Recognition of a Flavobacteriaceae DUF6265 protein by a helical minibinder

A tryptophan on a loop was the landmark of the binding site on this target, a DUF6265 domain-containing protein from Flavobacteriaceae. Its broad indole ring offered a surface for side chains to lie against, and nonpolar residues on nearby strands extended the site. The binder was an 87-residue miniprotein. All structures and binding effects described here were computed, and none was measured.

Target sequence: MKFYLAFLCLICTLSITSQNTLKLNNSKSPKATLTDVSWISGYWTGEALGGFVEEIWSDPYGKSMMGSFKLVTEGGEISFYELCAISEENNTLILRIKHFSKDLKGWEEKNETTDFKLVKIEKHKAYFDGLTFDLIDENNLDMYVVFKENGKEEQEMKFSYVLKK

Starting binder sequence: GEEEVLRENLQALADILRGFPGRQAKTQAKATAVQAEAQSDPGMTEAEFARRMAALQEEAQGNLPSYLYLVKMQKMKYKADLRYARQ

Computed backbone of the complex, before any changes:
């Protein structure tokens, strides 16, 4: 009885530690350039949030990779857009996002963005603070983002993308 | 001679008739109409926000992260829409 309970607690602990994102906390972002994450570039499509999603990232140029996101509902309506950038700043990387309605009216205040500082880079996996890109293979990119809502514990949303040819 | 002049005049007329004014006006009107119809978002009223929140709640707990993410997005849009309506 007690041995099985301890074993179950260990399994539950291992499940919790399998989370796909990292936090920067009080650490400094590591040195990096956009060549370290250029594999994010592409036209990515998938299904998420009860609809169809696209995420498009430019090649590095001008110390920036520009990105966009679109959610299309099952009924064919635009739910919202994101405009994104991964920028080289202070010898490291930062990802910034703003959200927009279908007519490009912005949701954030004029001088506000949602920011994700770089935490760690592995060969084909890039951890920003609460947001991870994971290139599974040349045609498959997973993205994870953590968030809080309704006083609930932090949640992790996953987007499974396929490269559009 | 005179054949070359005629051909050049017909070409000039054909270039004019390719419809600079008419085509330009039609293109402008079409773009304006498409912009007004496709790009307009009237903003979320309080009643529409309540309807969307209720609809999200009905989707059940089958995918809690997805449900909560959509709740977050609708709240962000509604807050922005209220700001625009006050301007």
């Amino acid at each position: 009885m007690k041995f099985y309970l301890a074993f179950l607690c260990l399994i539950c602990t291992l499940s919790i530690t399998s989370q796909n994102t990292l936090k920067l906390n009080n650490s400094k972002s590591p040195k990096a350039t956009l060549t370290d994450v250029s594999w994010i570039s592409g036209y990515w499509t998938g299904e998420a949030l009860g609809g169809f999603v696209e995420e498009i990232w430019s090649d590095p140029y001008g110390k920036s990779m520009m990105g966009s996101f679109k959610l299309v509902t099952e009924g064919g309506e635009i739910s919202f857009y994101e405009l994104c950038a991964i920028s080289e700043e202070n010898n490291t990387l930062i990802l910034r996002i703003k959200h927009f309605s279908k007519d490009l009216k912005g949701w954030e205040e004029k001088n506000e963005t949602t920011d994700f500082k770089l935490v760690k880079i592995e060969k084909h996996k890039a951890y920003f603070d609460g947001l991870t890109f994971d290139l599974i293979d040349e045609n498959n990119l997973d993205m994870y983002v953590v968030f809080k809502e309704n006083g609930k514990e932090e949640q992790e949303m996953k987007f499974s993308y396929v490269l559009k040819k | 001679g005179e054949e070359e002049v005629l051909r050049e005049n017909l070409q000039a007329l054909a270039d004019i008739l390719r419809g600079f004014p008419g085509r330009q006006a039609k293109t402008q009107a079409k773009a304006t109409a498409v912009q007004a119809e496709a790009q307009s978002d009237p903003g979320m009223t309080e009643a529409e926000f309540a309807r969307r929140m209720a609809a999200l709640q009905e989707e059940a707990q089958g995918n809690l992260p997805s449900y909560l993410y959509l709740v977050k997005m609708q709240k962000m849009k509604y807050k922005a829409d209220l700001r625009y309506a006050r301007q």

The binder engaged mainly through its second helix. Its Met73, Met76, Lys77 and Ala80 gathered around the target's Trp107, while its Tyr69 lay against the target's Leu49, Val145, Phe147, Met157 and Phe159. Binder Lys75 and Arg83 formed salt bridges with target Glu149 and Glu109, respectively. Each candidate carried substitutions in the binder and was compared with the baseline, the best design up to that point.

The first candidate combined Tyr69Leu with Lys72Tyr and was predicted to impair binding severely. Tyr69 had filled the nonpolar patch, and Lys72 had rested on the target's Phe147 and Glu149; the candidate could not be placed reliably. Leucine may have covered too little of the patch, or tyrosine may have fitted poorly where a flexible chain had been.

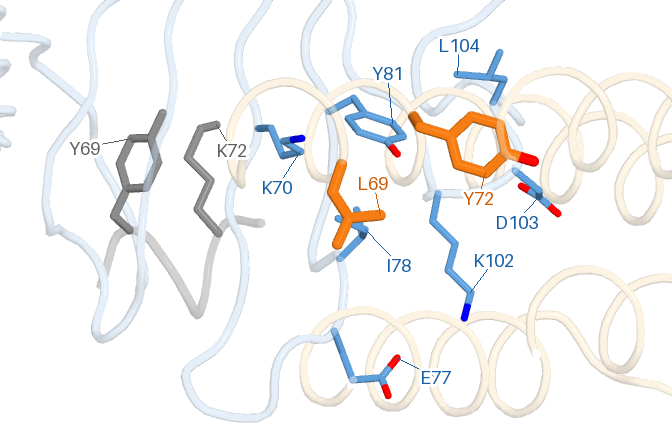
Tyr69Leu and Lys72Tyr laid onto the earlier pose, with target residues including Lys70, Tyr81 and Leu104; old side chains are gray, new ones orange and target residues blue. The close-ups each come from a single predicted structure, whose polar contacts are dashed; a bond that most other predictions lack is treated as absent in the text.

With Gln35Leu and Lys77Glu, predicted affinity was higher. Position 35, in the first helix, had no lasting target contact in either form. Glu77, like the lysine, hydrogen-bonded to the target's Ser101 and lay against Trp107. Salt bridges appeared elsewhere, from binder Lys26 to target Glu74 and from binder Glu58 to target Lys158. The gain could not be assigned to either substitution, and both entered the baseline.

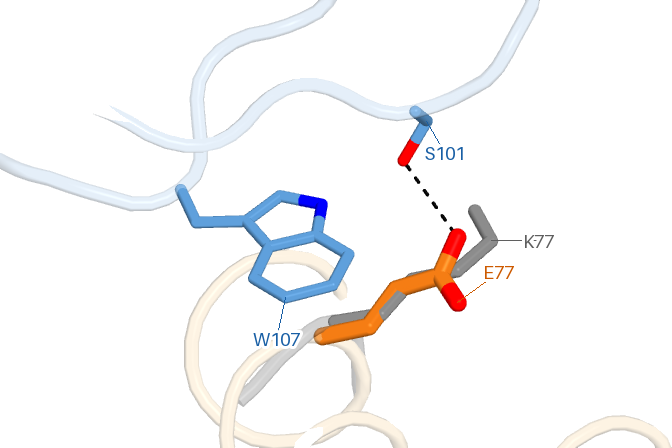
Lys77Glu with the target's Ser101 and Trp107.

Gln61Ile, in the second helix, made the modelled interaction much weaker. The glutamine had leaned on the target's Ile16, whereas the isoleucine candidate had no dependable pose. A nonpolar neighbour was evidently not enough to favour isoleucine, whose branch near the backbone may have been awkward here.

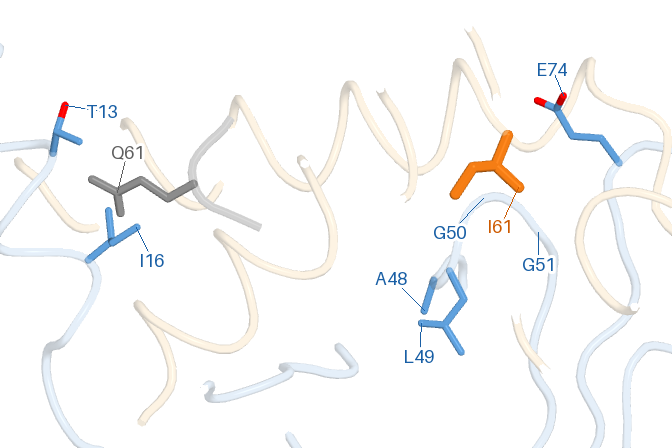
Gln61Ile laid onto the earlier pose, with target residues including Thr13, Ile16 and Leu49.

Glu58Ser together with Leu70Tyr was predicted to diminish binding. Ser58 gave up the salt bridge to the target's Lys158. Tyr70 kept the leucine's contact with target Leu49, reached Leu71 and hydrogen-bonded to Ser79, but binder Ser66 lost touch with target Leu49, and binder Leu68 with target Gln155. The larger ring may have nudged the helix, offsetting its own new contacts.

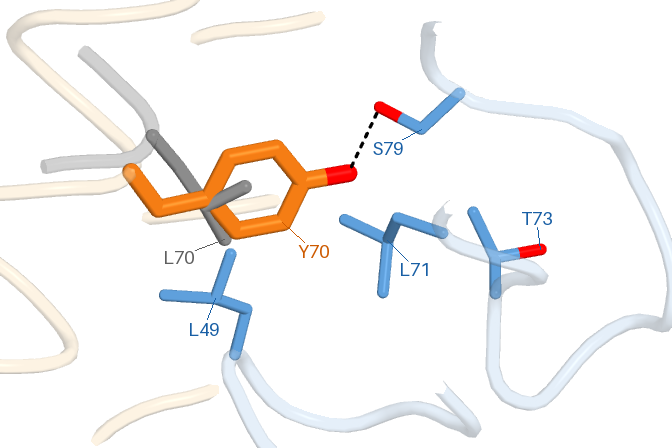
Leu70Tyr with the target's Leu49, Leu71, Thr73 and Ser79.

For Glu77Leu, predicted affinity was far lower. Glutamate had both lain on the target's Trp107 and bonded to Ser101, and its replacement left the complex without a credible arrangement. Leucine can cover an aromatic ring, but its side chain cannot hydrogen-bond. Since both lysine and glutamate had bonded to the serine, a polar tip probably mattered here.

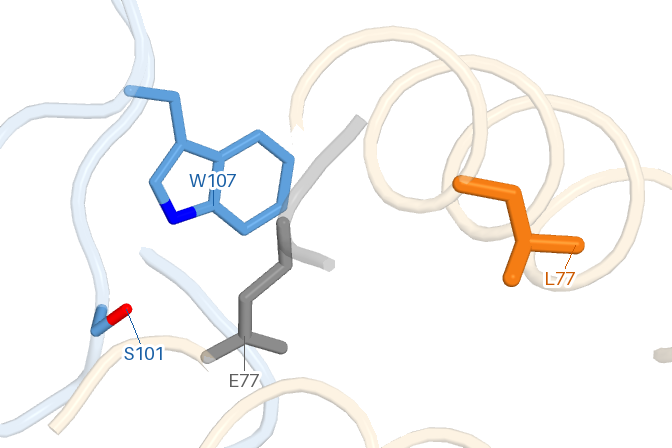
Glu77Leu laid onto the earlier pose, with the target's Ser101 and Trp107.

Arg83Lys left predicted binding essentially unchanged. Lysine preserved the packing and salt bridge with the target's Glu109 but lacked the arginine's hydrogen bond to the Trp107 backbone. That bond therefore seemed dispensable when the charge pair remained. The baseline kept arginine.

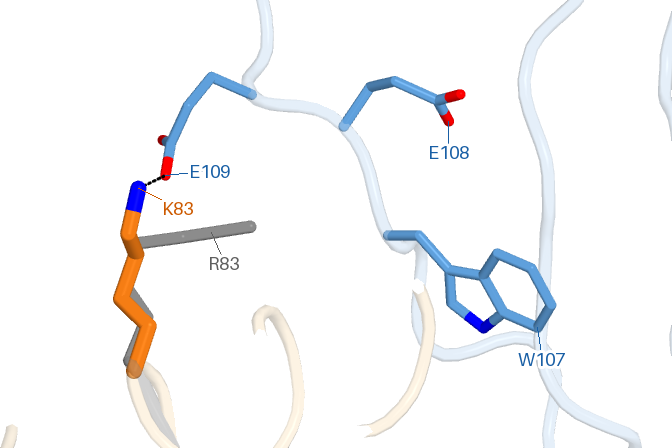
Arg83Lys with the target's Trp107, Glu108 and Glu109.

Glu58Asp had no appreciable effect on the modelled interaction and was not adopted. Aspartate, shorter by a methylene group, no longer held the target's Lys158. The salt bridge apparently contributed little, which made Leu70Tyr the likelier cause of the earlier setback, although tyrosine was never tried alone.

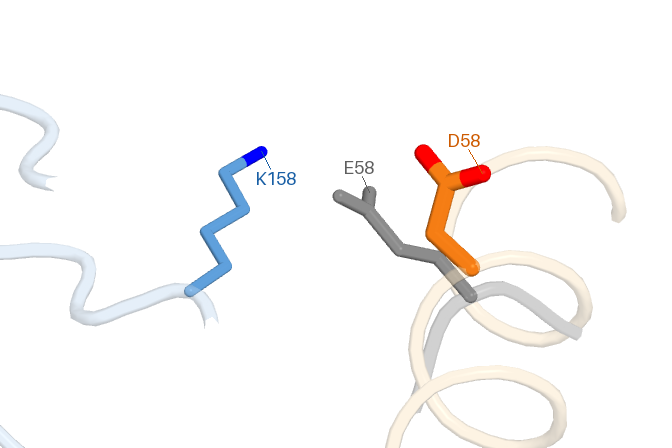
Glu58Asp with the target's Lys158.

Pairing Lys72Asn with Lys75Ser was predicted to diminish binding sharply. In the baseline, Lys72 lay on the target's Phe147, while Lys75 paired with Glu149 and hydrogen-bonded to Asn150. No trustworthy pose emerged with the short, neutral replacements. Loss of reach and loss of charge were both plausible causes, and the two positions' shares could not be separated.

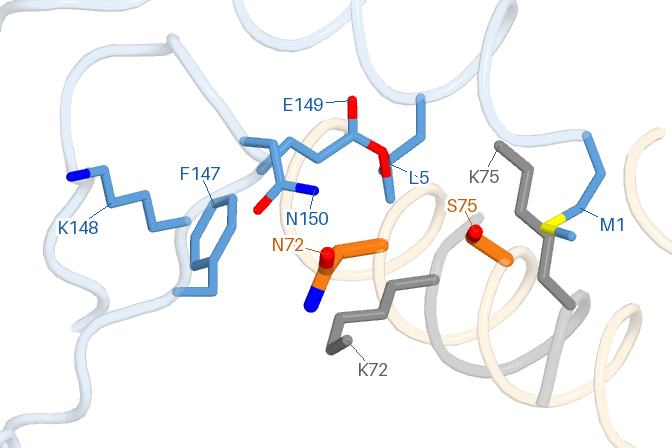
Lys72Asn and Lys75Ser with target residues including Phe147, Glu149 and Asn150.

The candidate bearing Leu70Val and Glu77Ala showed a much weaker modelled interaction. Its placement was uncertain, so only the old contacts offered clues. Valine may have fallen short of the target's Leu49, and alanine could neither bond to Ser101 nor cover much of Trp107. The result agreed with a need for a polar tip at position 77 without establishing it.

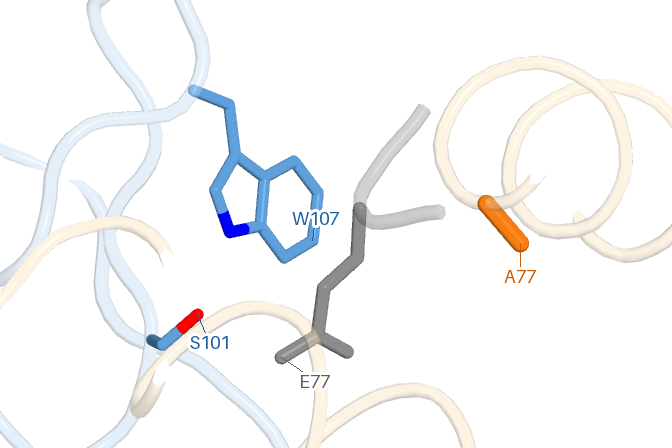
Glu77Ala laid onto the earlier pose, with the target's Ser101 and Trp107.

Gln57Tyr and Gln61Phe, introduced together, were predicted to impair binding greatly. Gln57 had only grazed the target's Thr13, and Gln61 had rested on Ile16; the aromatic version found no convincing pose. Both nonpolar replacements of Gln61 had thus fared badly, hinting that this edge of the site preferred a flexible polar residue, though Tyr57 may have contributed.

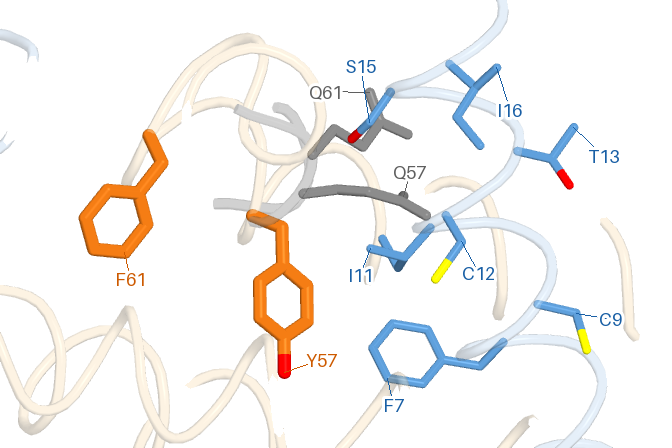
Gln57Tyr and Gln61Phe with target residues including Ile11, Thr13 and Ile16.

After Val71Asn, predicted affinity was much lower. The valine had merely brushed the target's Glu149, yet the candidate could not be positioned with confidence. So slight a contact did not explain the result. Asparagine is poorly suited to helices and may have unsettled this central stretch of the binding helix.

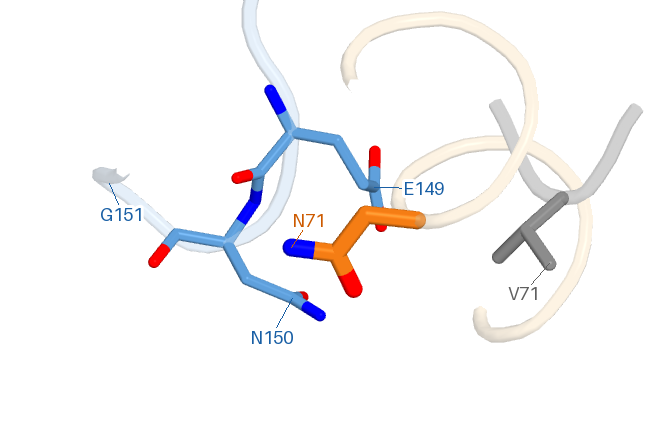
Val71Asn laid onto the earlier pose, with the target's Glu149, Asn150 and Gly151.

Pro65Ile was predicted to boost binding. Proline had only skimmed the target's Phe147, Gln155, Glu156 and Met157, whereas isoleucine settled against Phe147 and Met157. It probably covered more of the nonpolar patch beside binder Tyr69, and it also restored a backbone NH to the helix. The bridge from binder Glu58 to target Lys158 disappeared, as did the contacts of binder Ser66 with target Met157 and binder Leu68 with target Gln155. This candidate became the baseline.

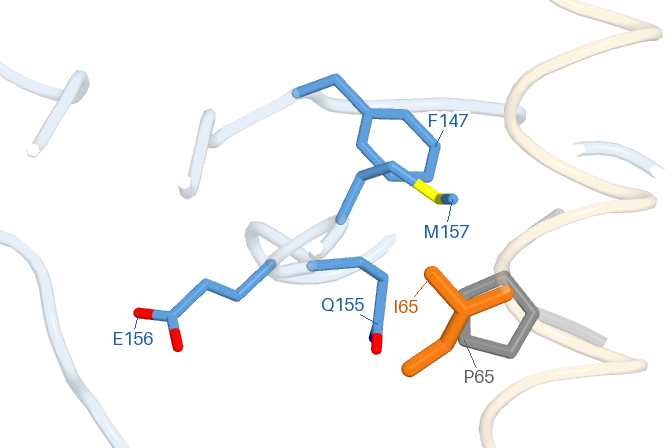
Pro65Ile with the target's Phe147, Gln155, Glu156 and Met157.

Lys72His weakened the modelled interaction drastically. The lysine had lain along the target's Phe147, and with histidine no reliable pose was found. This substitution isolated position 72, which had previously changed only in pairs. Histidine, tyrosine and asparagine all lack lysine's long, flexible chain and dependable positive charge, so either property may have been needed.

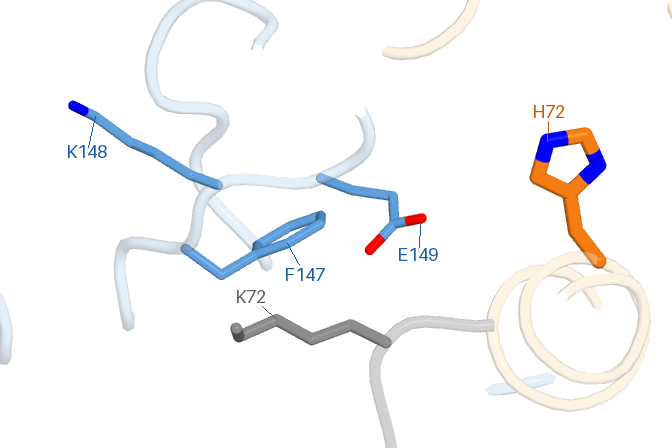
Lys72His laid onto the earlier pose, with the target's Phe147, Lys148 and Glu149.

When Ala29Gly accompanied Lys72His, predicted affinity was far lower than the baseline's. Position 29, in the first helix, had no steady partner on the target before or after. The binder shifted, and His72 met the target's Trp107 instead of Phe147. Binder Ile65 also left Phe147, and binder Lys75 lost its packing and salt bridge with target Glu149, suggesting that Lys72 had helped hold the helix in register.

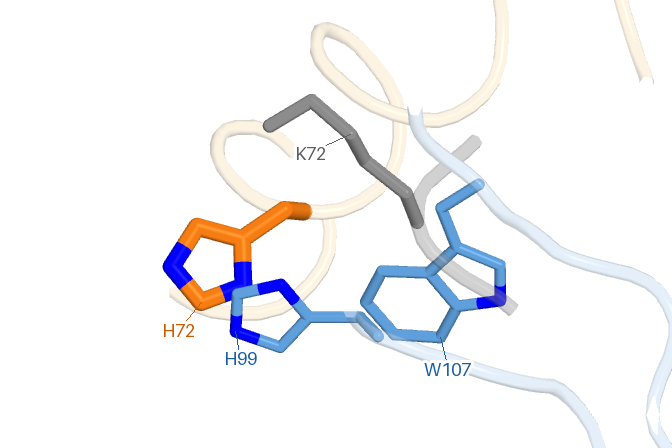
Lys72His with the target's His99 and Trp107, the old binder laid onto the new pose.

Gln39Met, in the first helix, was predicted to impair binding heavily. The glutamine had made no persistent contact with the target, yet the methionine candidate lacked a well-defined pose. The contacts offered no explanation.

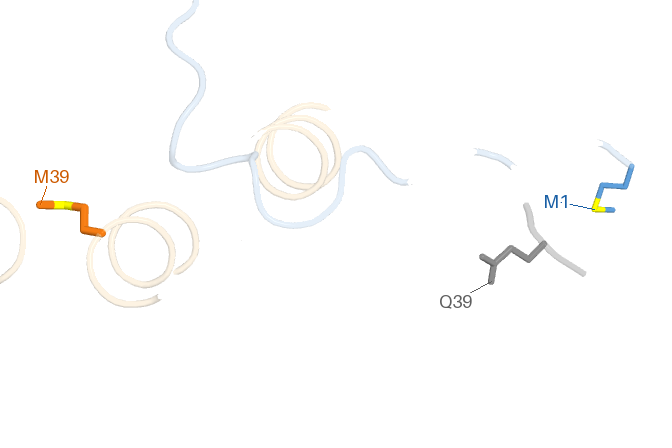
Gln39Met laid onto the earlier pose, with the target's Met1.

With Thr45Ser, predicted affinity stayed about the same. Neither residue, in the loop between the binder's helices, engaged the target steadily, and removing a methyl group there appeared harmless. The baseline retained threonine.

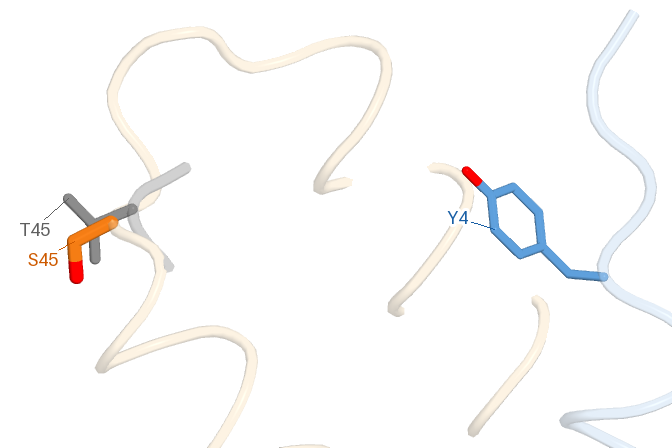
Thr45Ser with the target's Tyr4.

The best design overall carried Gln35Leu, Pro65Ile and Lys77Glu. Its interface was modelled with confidence, and its predicted binding was far stronger than that of the starting design.

Final binder sequence: GEEEVLRENLQALADILRGFPGRQAKTQAKATAVLAEAQSDPGMTEAEFARRMAALQEEAQGNLISYLYLVKMQKMEYKADLRYARQ

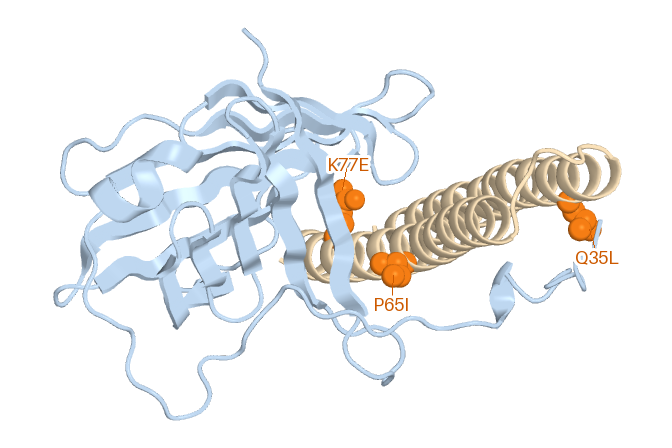
The whole final complex, with the target pale blue, the binder pale orange and the side chains that differ from the start as orange spheres.

The predictions favoured a helix spanning two nonpolar areas of this target. At the patch around the target's Phe147 and Met157, they favoured isoleucine over proline at binder position 65, alongside Tyr69, with Leu70 on the target's Leu49 and a long, flexible Lys72 on Phe147. Around the target's Trp107, the binder's Met73, Met76 and Ala80 supplied packing, though they were never varied, and position 77 appeared to need a long side chain with a polar tip for the target's Ser101. Positive residues at binder positions 75 and 83 complemented the target's Glu149 and Glu109, with lysine serving as well as arginine at 83, while the salt bridge from position 58 seemed optional.

The predictions argued against leucine at binder position 77, histidine at 72, asparagine at 71, isoleucine at 61 and, for reasons unknown, methionine at 39. Aromatic rings at 57, 61, 70 and 72, and shorter side chains at 69, 70 and 75, were also disfavoured, though the evidence there came only from paired substitutions.